Designing a minibinder against RuvA

A leucine at the tip of a helix, just ahead of a glycine-tyrosine loop, is the landmark of the surface examined here. It belongs to RuvA, a subunit of the Holliday junction branch migration complex, from Bacillota.

Target sequence: MFEFLRGTIVNKTPGWVVLEIGGVGFMLQVSDSTARELPGVGQEAQVYTYLHVREDALILFGFGTPYERDIFLALLGVEGIGTRTALAALSAFNALDLAQIICSGDATSLRKISGIGKKMAQRVILELKEKLMIDLPEMSPATGMLEEDLAVQALLQLGYSRDEVASALTKVEESGDVGARVRAALEVLRKR

Starting 63-residue binder: DELKEMAEIFIEYAKSESTREFLERILEEPDPEEARKRYKIFVRALGLSEEEAKEFYEYLKNQ

Computed backbone of the complex, before any changes:
Amino acid sequence: MFEFLRGTIVNKTPGWVVLEIGGVGFMLQVSDSTARELPGVGQEAQVYTYLHVREDALILFGFGTPYERDIFLALLGVEGIGTRTALAALSAFNALDLAQIICSGDATSLRKISGIGKKMAQRVILELKEKLMIDLPEMSPATGMLEEDLAVQALLQLGYSRDEVASALTKVEESGDVGARVRAALEVLRKR
Amino acid sequence: DELKEMAEIFIEYAKSESTREFLERILEEPDPEEARKRYKIFVRALGLSEEEAKEFYEYLKNQ
Repeated sequence: MFEFLRGTIVNKTPGWVVLEIGGVGFMLQVSDSTARELPGVGQEAQVYTYLHVREDALILFGFGTPYERDIFLALLGVEGIGTRTALAALSAFNALDLAQIICSGDATSLRKISGIGKKMAQRVILELKEKLMIDLPEMSPATGMLEEDLAVQALLQLGYSRDEVASALTKVEESGDVGARVRAALEVLRKR
Repeated sequence: DELKEMAEIFIEYAKSESTREFLERILEEPDPEEARKRYKIFVRALGLSEEEAKEFYEYLKNQ
């Protein structure tokens, strides 16, 4: 339902943040890693989301990148791992490190995560090791995403802010392929 | 070693400390197969196919 939310951070606490968008405060549950990497109160942020629907609640989970969300959803796909344990995993290790731990078969590190014991660590590795190494399908981006936005996504993953990317792309000629636009944007960002 | 050259270029453009540290570990990895696995994890995190990431790398390299 929601791919991402972009708004002003109005509250940050361990485990969750509040984004204000048009006078509406959205409460997002986040990993400790994501909370630390998000900007401070008063700053604008874009947070990727997963809406968890329960009979008695709607819970938004927030992630710093689409990849972090992909790892979270992959963990939820393992029998016996719920949202609490998946979020604990991303609080113990950031998304890149967690993916490496799984792909290298490092059960010892997985067992350090609250809610993951010996049997569960082995199941996570068995079920996810190859899944996390599979290349992304070209015709299956996040719903509604255009191909020319791939350069934006790569720059955001490299750590550039939405404002930096938008500002740089505004200074770039519109004619040209995605690669040419990315090159010109990086030249603007590098010179700063 | 093309894979390590690619990682070095992405380090120059990475603003996030955690991303730079991950890429630096690729450079430090003596096992070529393990380095390749880590690189594939990074490429997938970019939201790109391996082919798209190579095009992006070649673009950056020619600057």

Every structure and outcome below was predicted by computer, and none was measured. Each candidate was made from the best design so far and compared with it. Substitutions always refer to the binder.

The first candidate, K15R+E34R, left computed binding essentially unchanged. The starting design had no reliable placement on RuvA. In the candidate, loop residue R15 formed a backbone hydrogen bond with target L158, lay against G159 and Y160, and made a salt bridge with E164. R34, in helix 3, found no lasting partner. Neither substitution was kept.

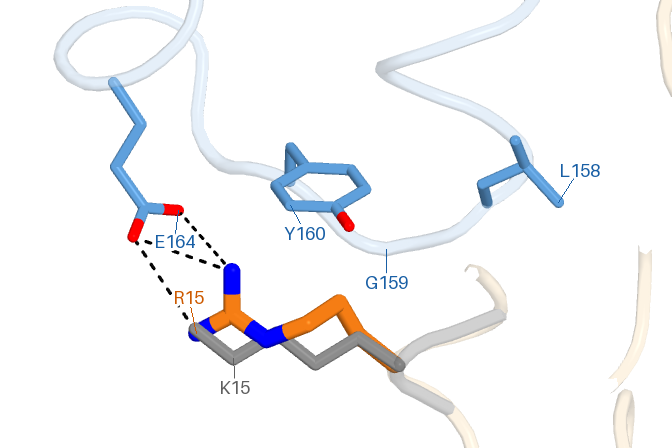
K15R beside target L158, G159, Y160 and E164, with the old side chain gray, the new one orange and target residues blue. Only one of the repeated predictions is pictured each time, with dashes for its possible hydrogen bonds; the discussion ignores those that don't recur across predictions.

With Y13R+F22I+K40R, computed binding went down. The set removed aromatic rings from helices 1 and 2 and exchanged one positive side chain for another in helix 3. Neither design could be placed with confidence, so no contact explained the decline.

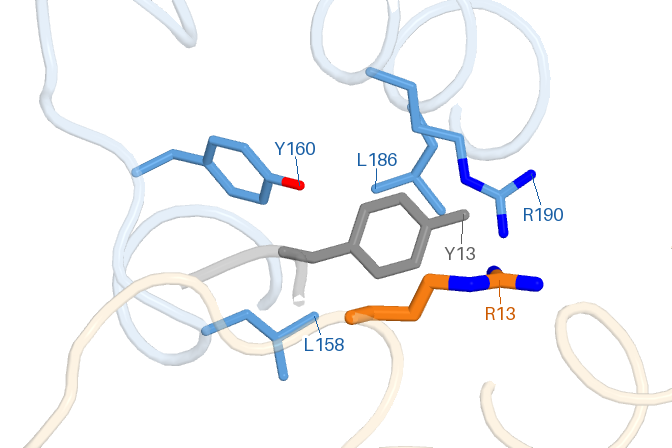
Y13R with target L158, Y160, L186 and R190.

Y13H+I41F+Q63H also lowered computed binding. It put histidines in helix 1 and at the chain's end, and a bulkier hydrophobic residue in helix 3. The binder's position remained uncertain, leaving the cause unknown, and the starting design was retained.

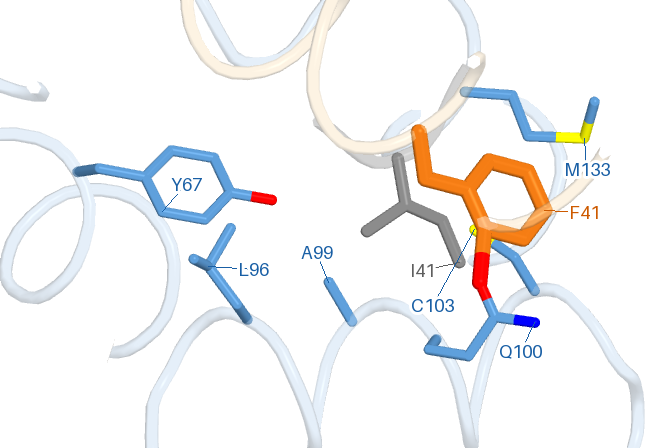
I41F among target Y67, L96, A99, Q100, C103 and M133.

T19Q improved the modelled interface greatly and became the best design so far. The binder now had a defined position, in which Q19, in helix 2, hydrogen-bonded to the backbone of target Q157 and rested against L158. Glutamine reaches farther than threonine, and its amide probably suited the exposed backbone at the end of this target helix.

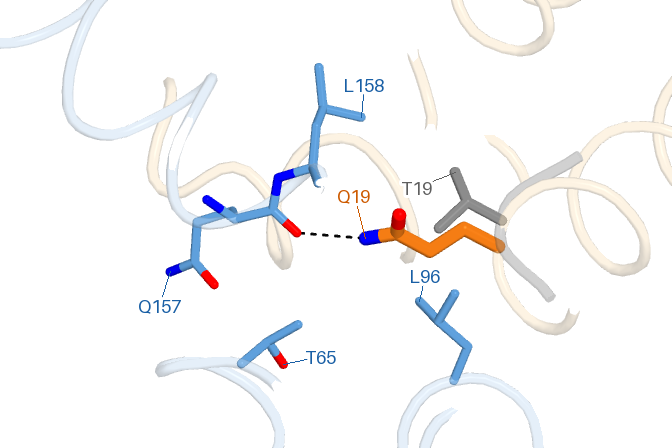
T19Q near target T65, L96, Q157 and L158.

Computed binding fell with E50W, which was discarded. In helix 4, E50 had lain against target D135 and made a backbone hydrogen bond to it, despite their shared negative charge. Tryptophan lost those contacts and only grazed target L136, while binder F56 lost contact with target A151. The large ring apparently fitted this polar spot poorly.

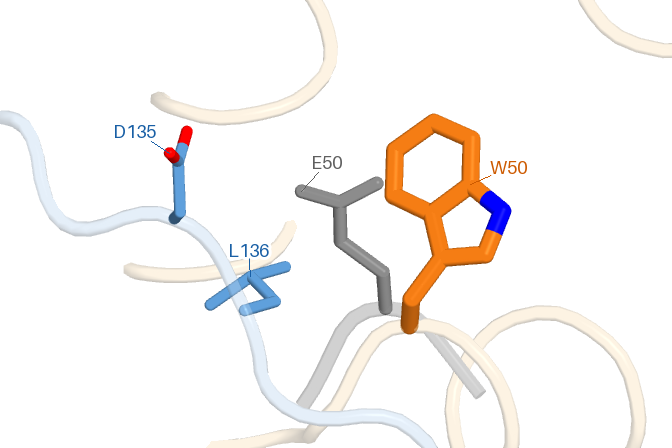
E50W beside target D135 and L136.

The modelled interface deteriorated sharply with E51R+F56R, and the pair was dropped. In helix 4, E51 had touched target E138, and F56 had nestled among target L146, A151, A154, L155 and L158. Afterwards the binder had no dependable placement. Putting a charge into that hydrophobic patch was the likelier cause, although the substitutions were not tested separately.

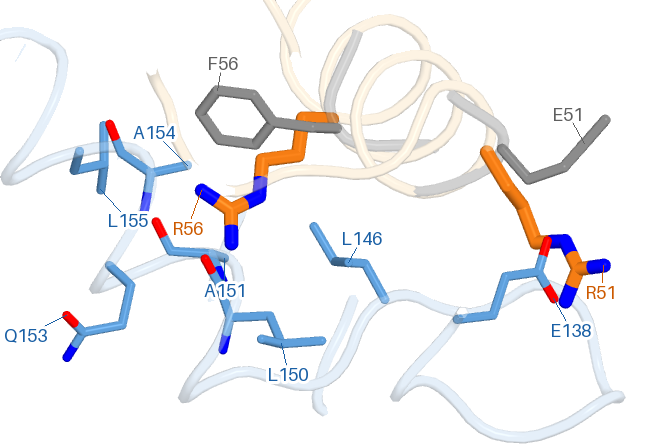
E51R+F56R laid onto the earlier design's pose, with target E138, L146, A151, A154 and L155.

K15R+S16K+A45H raised computed binding, and all three were carried forward. R15 preserved the lysine's contacts, including the salt bridge with target E164, and added a hydrogen bond to the backbone of L189. Its loop neighbour K16 lay against target G159, where serine had only brushed E37 and L158. In helix 3, H45 kept alanine's contact with target Y67 and reached L96, but lost a backbone hydrogen bond to Q157. Longer side chains plausibly covered more of the surface, though none could be credited alone.

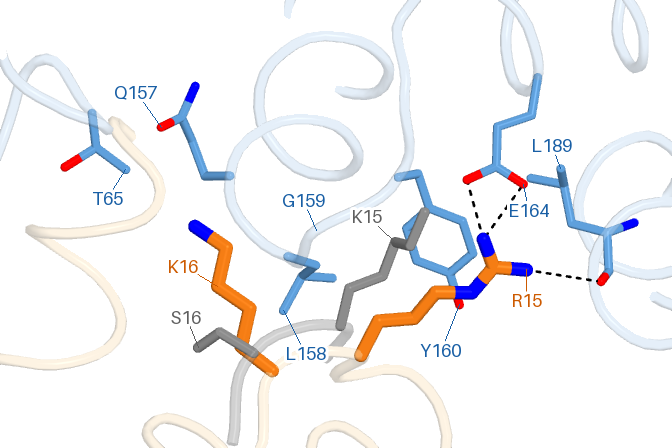
K15R+S16K with target Q157, L158, G159, Y160, E164 and L189.

F22K sent computed binding steeply down and was rejected. The phenylalanine in helix 2 had rested on target L96 and Q100, whereas the lysine variant could not be positioned reliably. A flexible, charged chain was presumably a poor replacement for a flat ring covering a leucine.

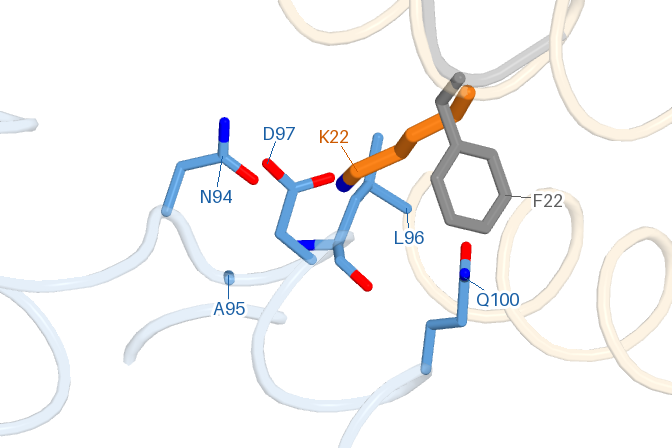
F22K laid onto the earlier design's pose, near target L96, D97 and Q100.

K37M+E51D made no appreciable difference to computed binding and was not adopted. Methionine in helix 3 removed a positive charge near target K129, kept the contact with M133, and added C103 and S104. D51 remained beside the like-charged target E138. Binder R44 lost its hydrogen bond to the backbone of target L132, which may have offset the extra packing.

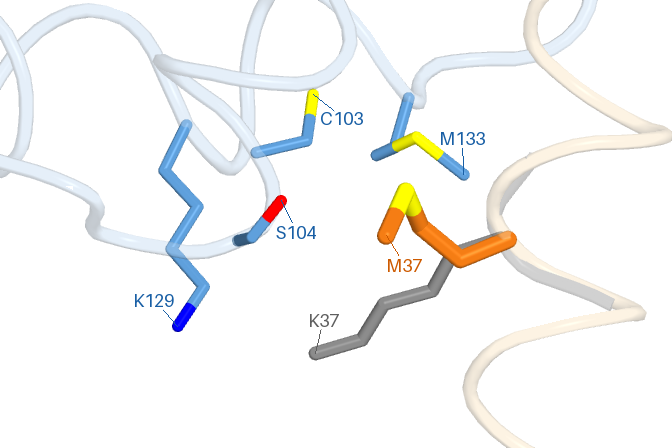
K37M among target C103, S104, K129 and M133.

With R15K+F42Y+Y59N, the modelled interface deteriorated severely, and the candidate was set aside. R15 had bonded to the backbone of target L189, F42 had touched target L96 and L158, and Y59 had engaged target L146, G179 and V182. No trustworthy placement survived. Lysine at position 15 had been compatible with a defined complex earlier, so the added hydroxyl at 42 or the lost ring at 59 seemed more likely to be responsible.

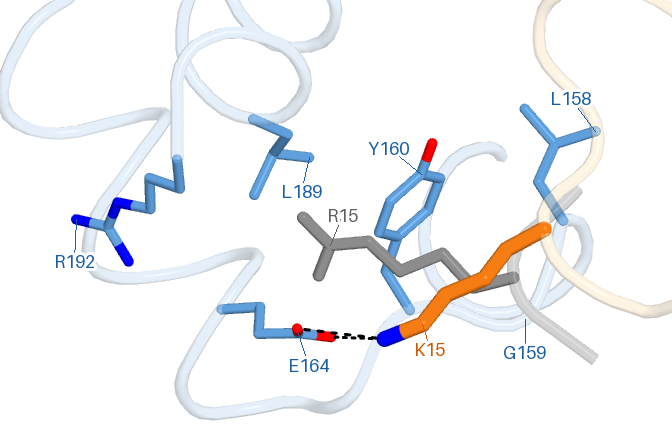
R15K with target L158, G159, Y160, E164 and L189.

E51D alone left computed binding level and was not kept. The shorter acid no longer packed against target E138, but its negative charge stayed close by. New contacts elsewhere, including a hydrogen bond from binder K16 to the backbone of target Q157, brought no net benefit.

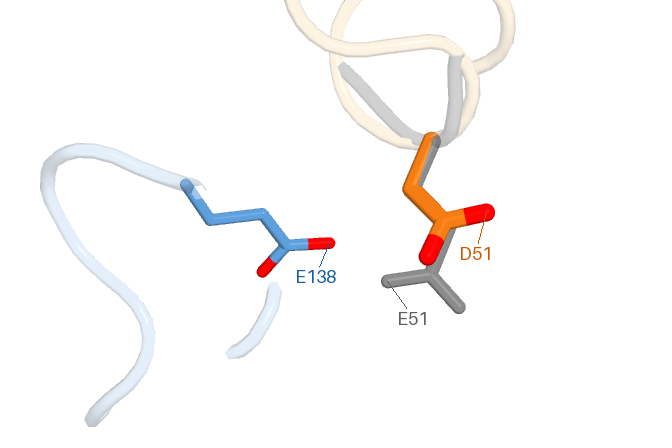
E51D beside target E138.

E50Q lowered computed binding, so glutamate stayed. Glutamine preserved the packing and backbone hydrogen bond with target D135 while removing the charge repulsion, and the contacts therefore did not explain the loss. Since tryptophan had also fared worse, the acid may have served another purpose, such as stabilizing the start of helix 4.

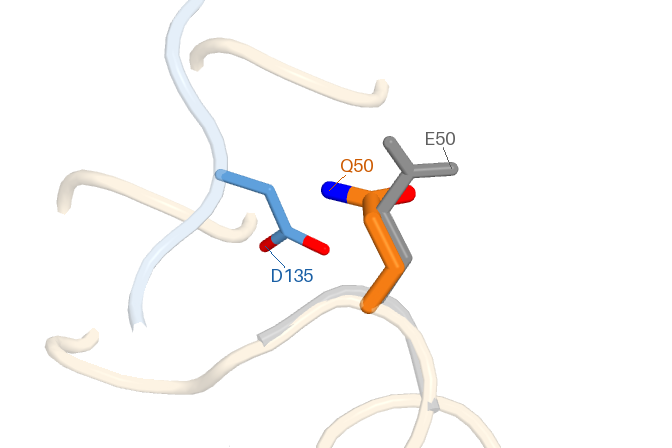
E50Q beside target D135.

Computed binding dropped heavily with E55K+F56S, which was rejected. E55 had touched target M145 and L146 and bonded to the latter's backbone, while F56 had filled the adjoining hydrophobic patch. Neither replacement held a steady contact, and binder E52 and Y59 also lost interactions with target L146. Helix 4 seemed to have lost its anchor, although the damage could not be divided between the substitutions.

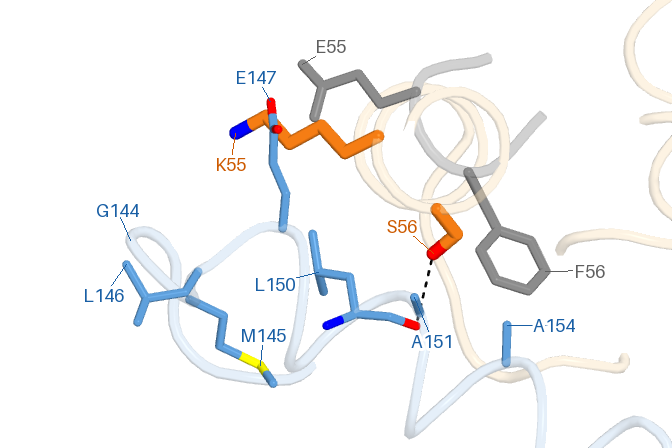
E55K+F56S with target M145, L146, A151 and A154.

Y59S caused a large fall in computed binding and was discarded. Tyrosine had hydrogen-bonded to the backbone of target L146 and packed against L146, G179 and V182; serine touched only R183. Farther away, binder F42 lost target L158 and binder E50 lost target D135. The long aromatic side chain thus appeared to help seat the whole binder.

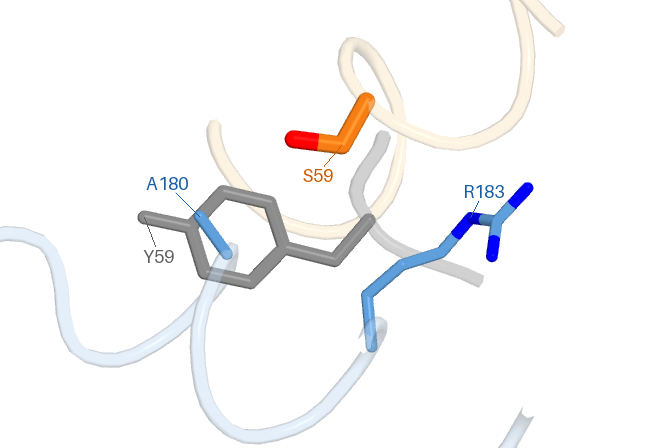
Y59S near target A180 and R183, with the old binder laid onto the new pose.

R44L+L46W made the modelled interface deteriorate markedly and was not retained. In helix 3, R44 had lain against target Y67 and L136 and bonded to the backbones of L132 and I134, while L46 had touched target L158. The candidate had no clear position on RuvA. Leucine cannot supply arginine's side-chain hydrogen bonds, and tryptophan may have been too bulky; either could have mattered.

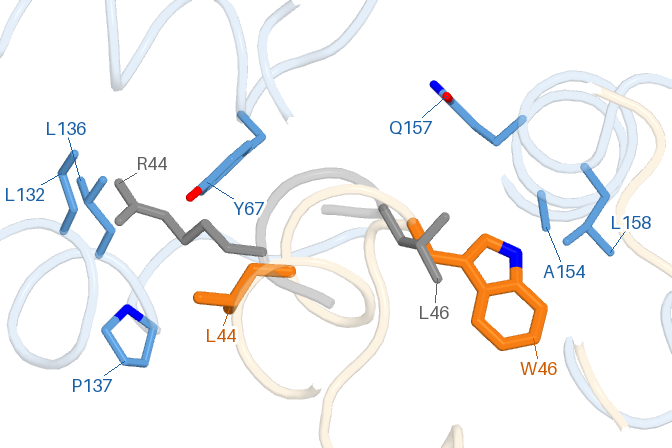
R44L+L46W with target Y67, L132, L136, Q157 and L158.

After A14Q+F22M, computed binding was far lower, and both were dropped. Loop residue A14 had only skimmed target L158, and F22 had covered target L96 and Q100. As with F22K, the binder lost its defined placement. Both results fitted a need for a ring at position 22, although the larger residue at 14 might also have interfered.

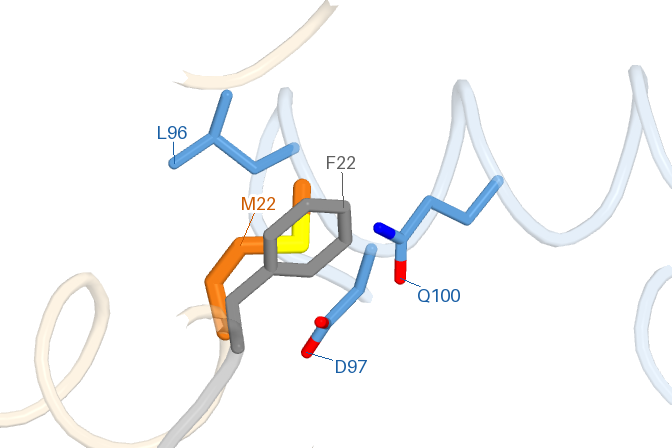
F22M near target L96, D97 and Q100.

H45V+E51H improved the modelled interface and became the best design so far. Valine kept the contacts with target Y67 and L96, offering them a compact nonpolar surface. H51 replaced the repulsion from target E138 with a hydrogen bond, a plausible advantage that aspartate had not offered. Binder R44 also gained a salt bridge with target D70 while losing its bond to L132. Either substitution, or both, could have produced the gain.

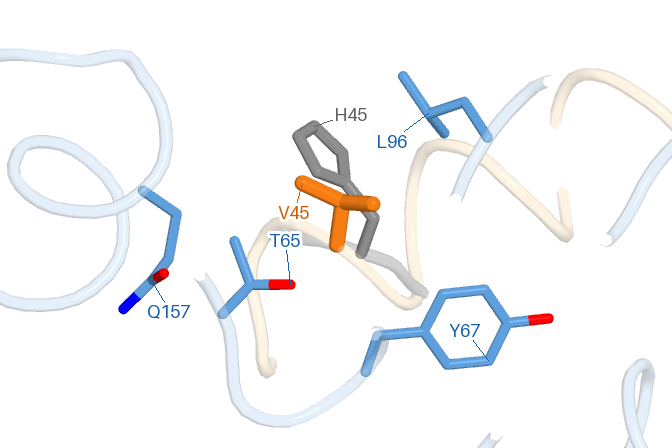
H45V among target T65, Y67, L96 and Q157.

R44M+H51S+F56I drove computed binding far down and was rejected. It removed the arginine paired with target D70, the histidine bonded to target E138, and the ring lying between target L146 and L158. No reliable placement remained. The combined loss of polar and hydrophobic contacts was a reasonable explanation, but their shares were unknown.

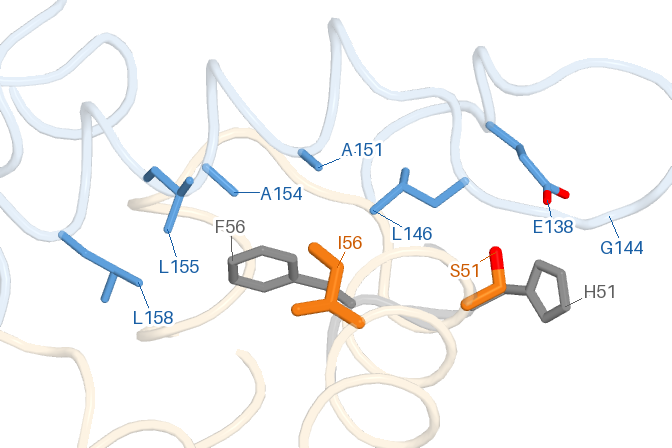
H51S+F56I laid onto the earlier design's pose, with target E138, L146, A154, L155 and L158.

The best design overall was therefore the one produced by H45V+E51H. It differed from the start by K15R+S16K+T19Q+A45V+E51H, with far higher computed binding and a confidently predicted interface.

Final sequence: DELKEMAEIFIEYARKESQREFLERILEEPDPEEARKRYKIFVRVLGLSEHEAKEFYEYLKNQ

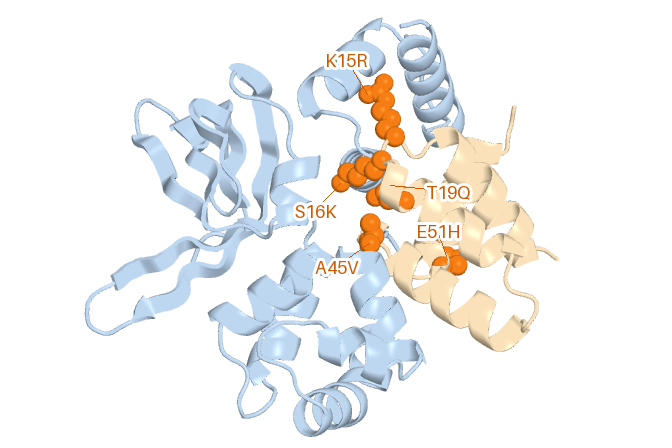
The final complex, with the target pale blue, the binder pale orange and side chains that differ from the start as orange spheres.

Taken together, the predictions favored a binder that surrounded target L158 and hydrogen-bonded to the nearby backbone. Glutamine at binder position 19 gave the clearest single gain, and a positive residue at 15 paired with target E164. Aromatic rings were favored on the hydrophobic patches: F22 over target L96, Y59 against target L146 and, on the evidence of combined substitutions only, F56 among target L146, A151, A154, L155 and L158. In helix 3, nonpolar I41, F42 and V45 also covered target L96.

Around this core, the predictions favored glutamate at 50 and, less certainly, arginine at 44 facing target D70 and a non-acidic hydrogen-bonding residue at 51 facing target E138. They disfavored shrinking the aromatic anchors or replacing them with charged residues, and they did not consistently reward removing a like charge near the target.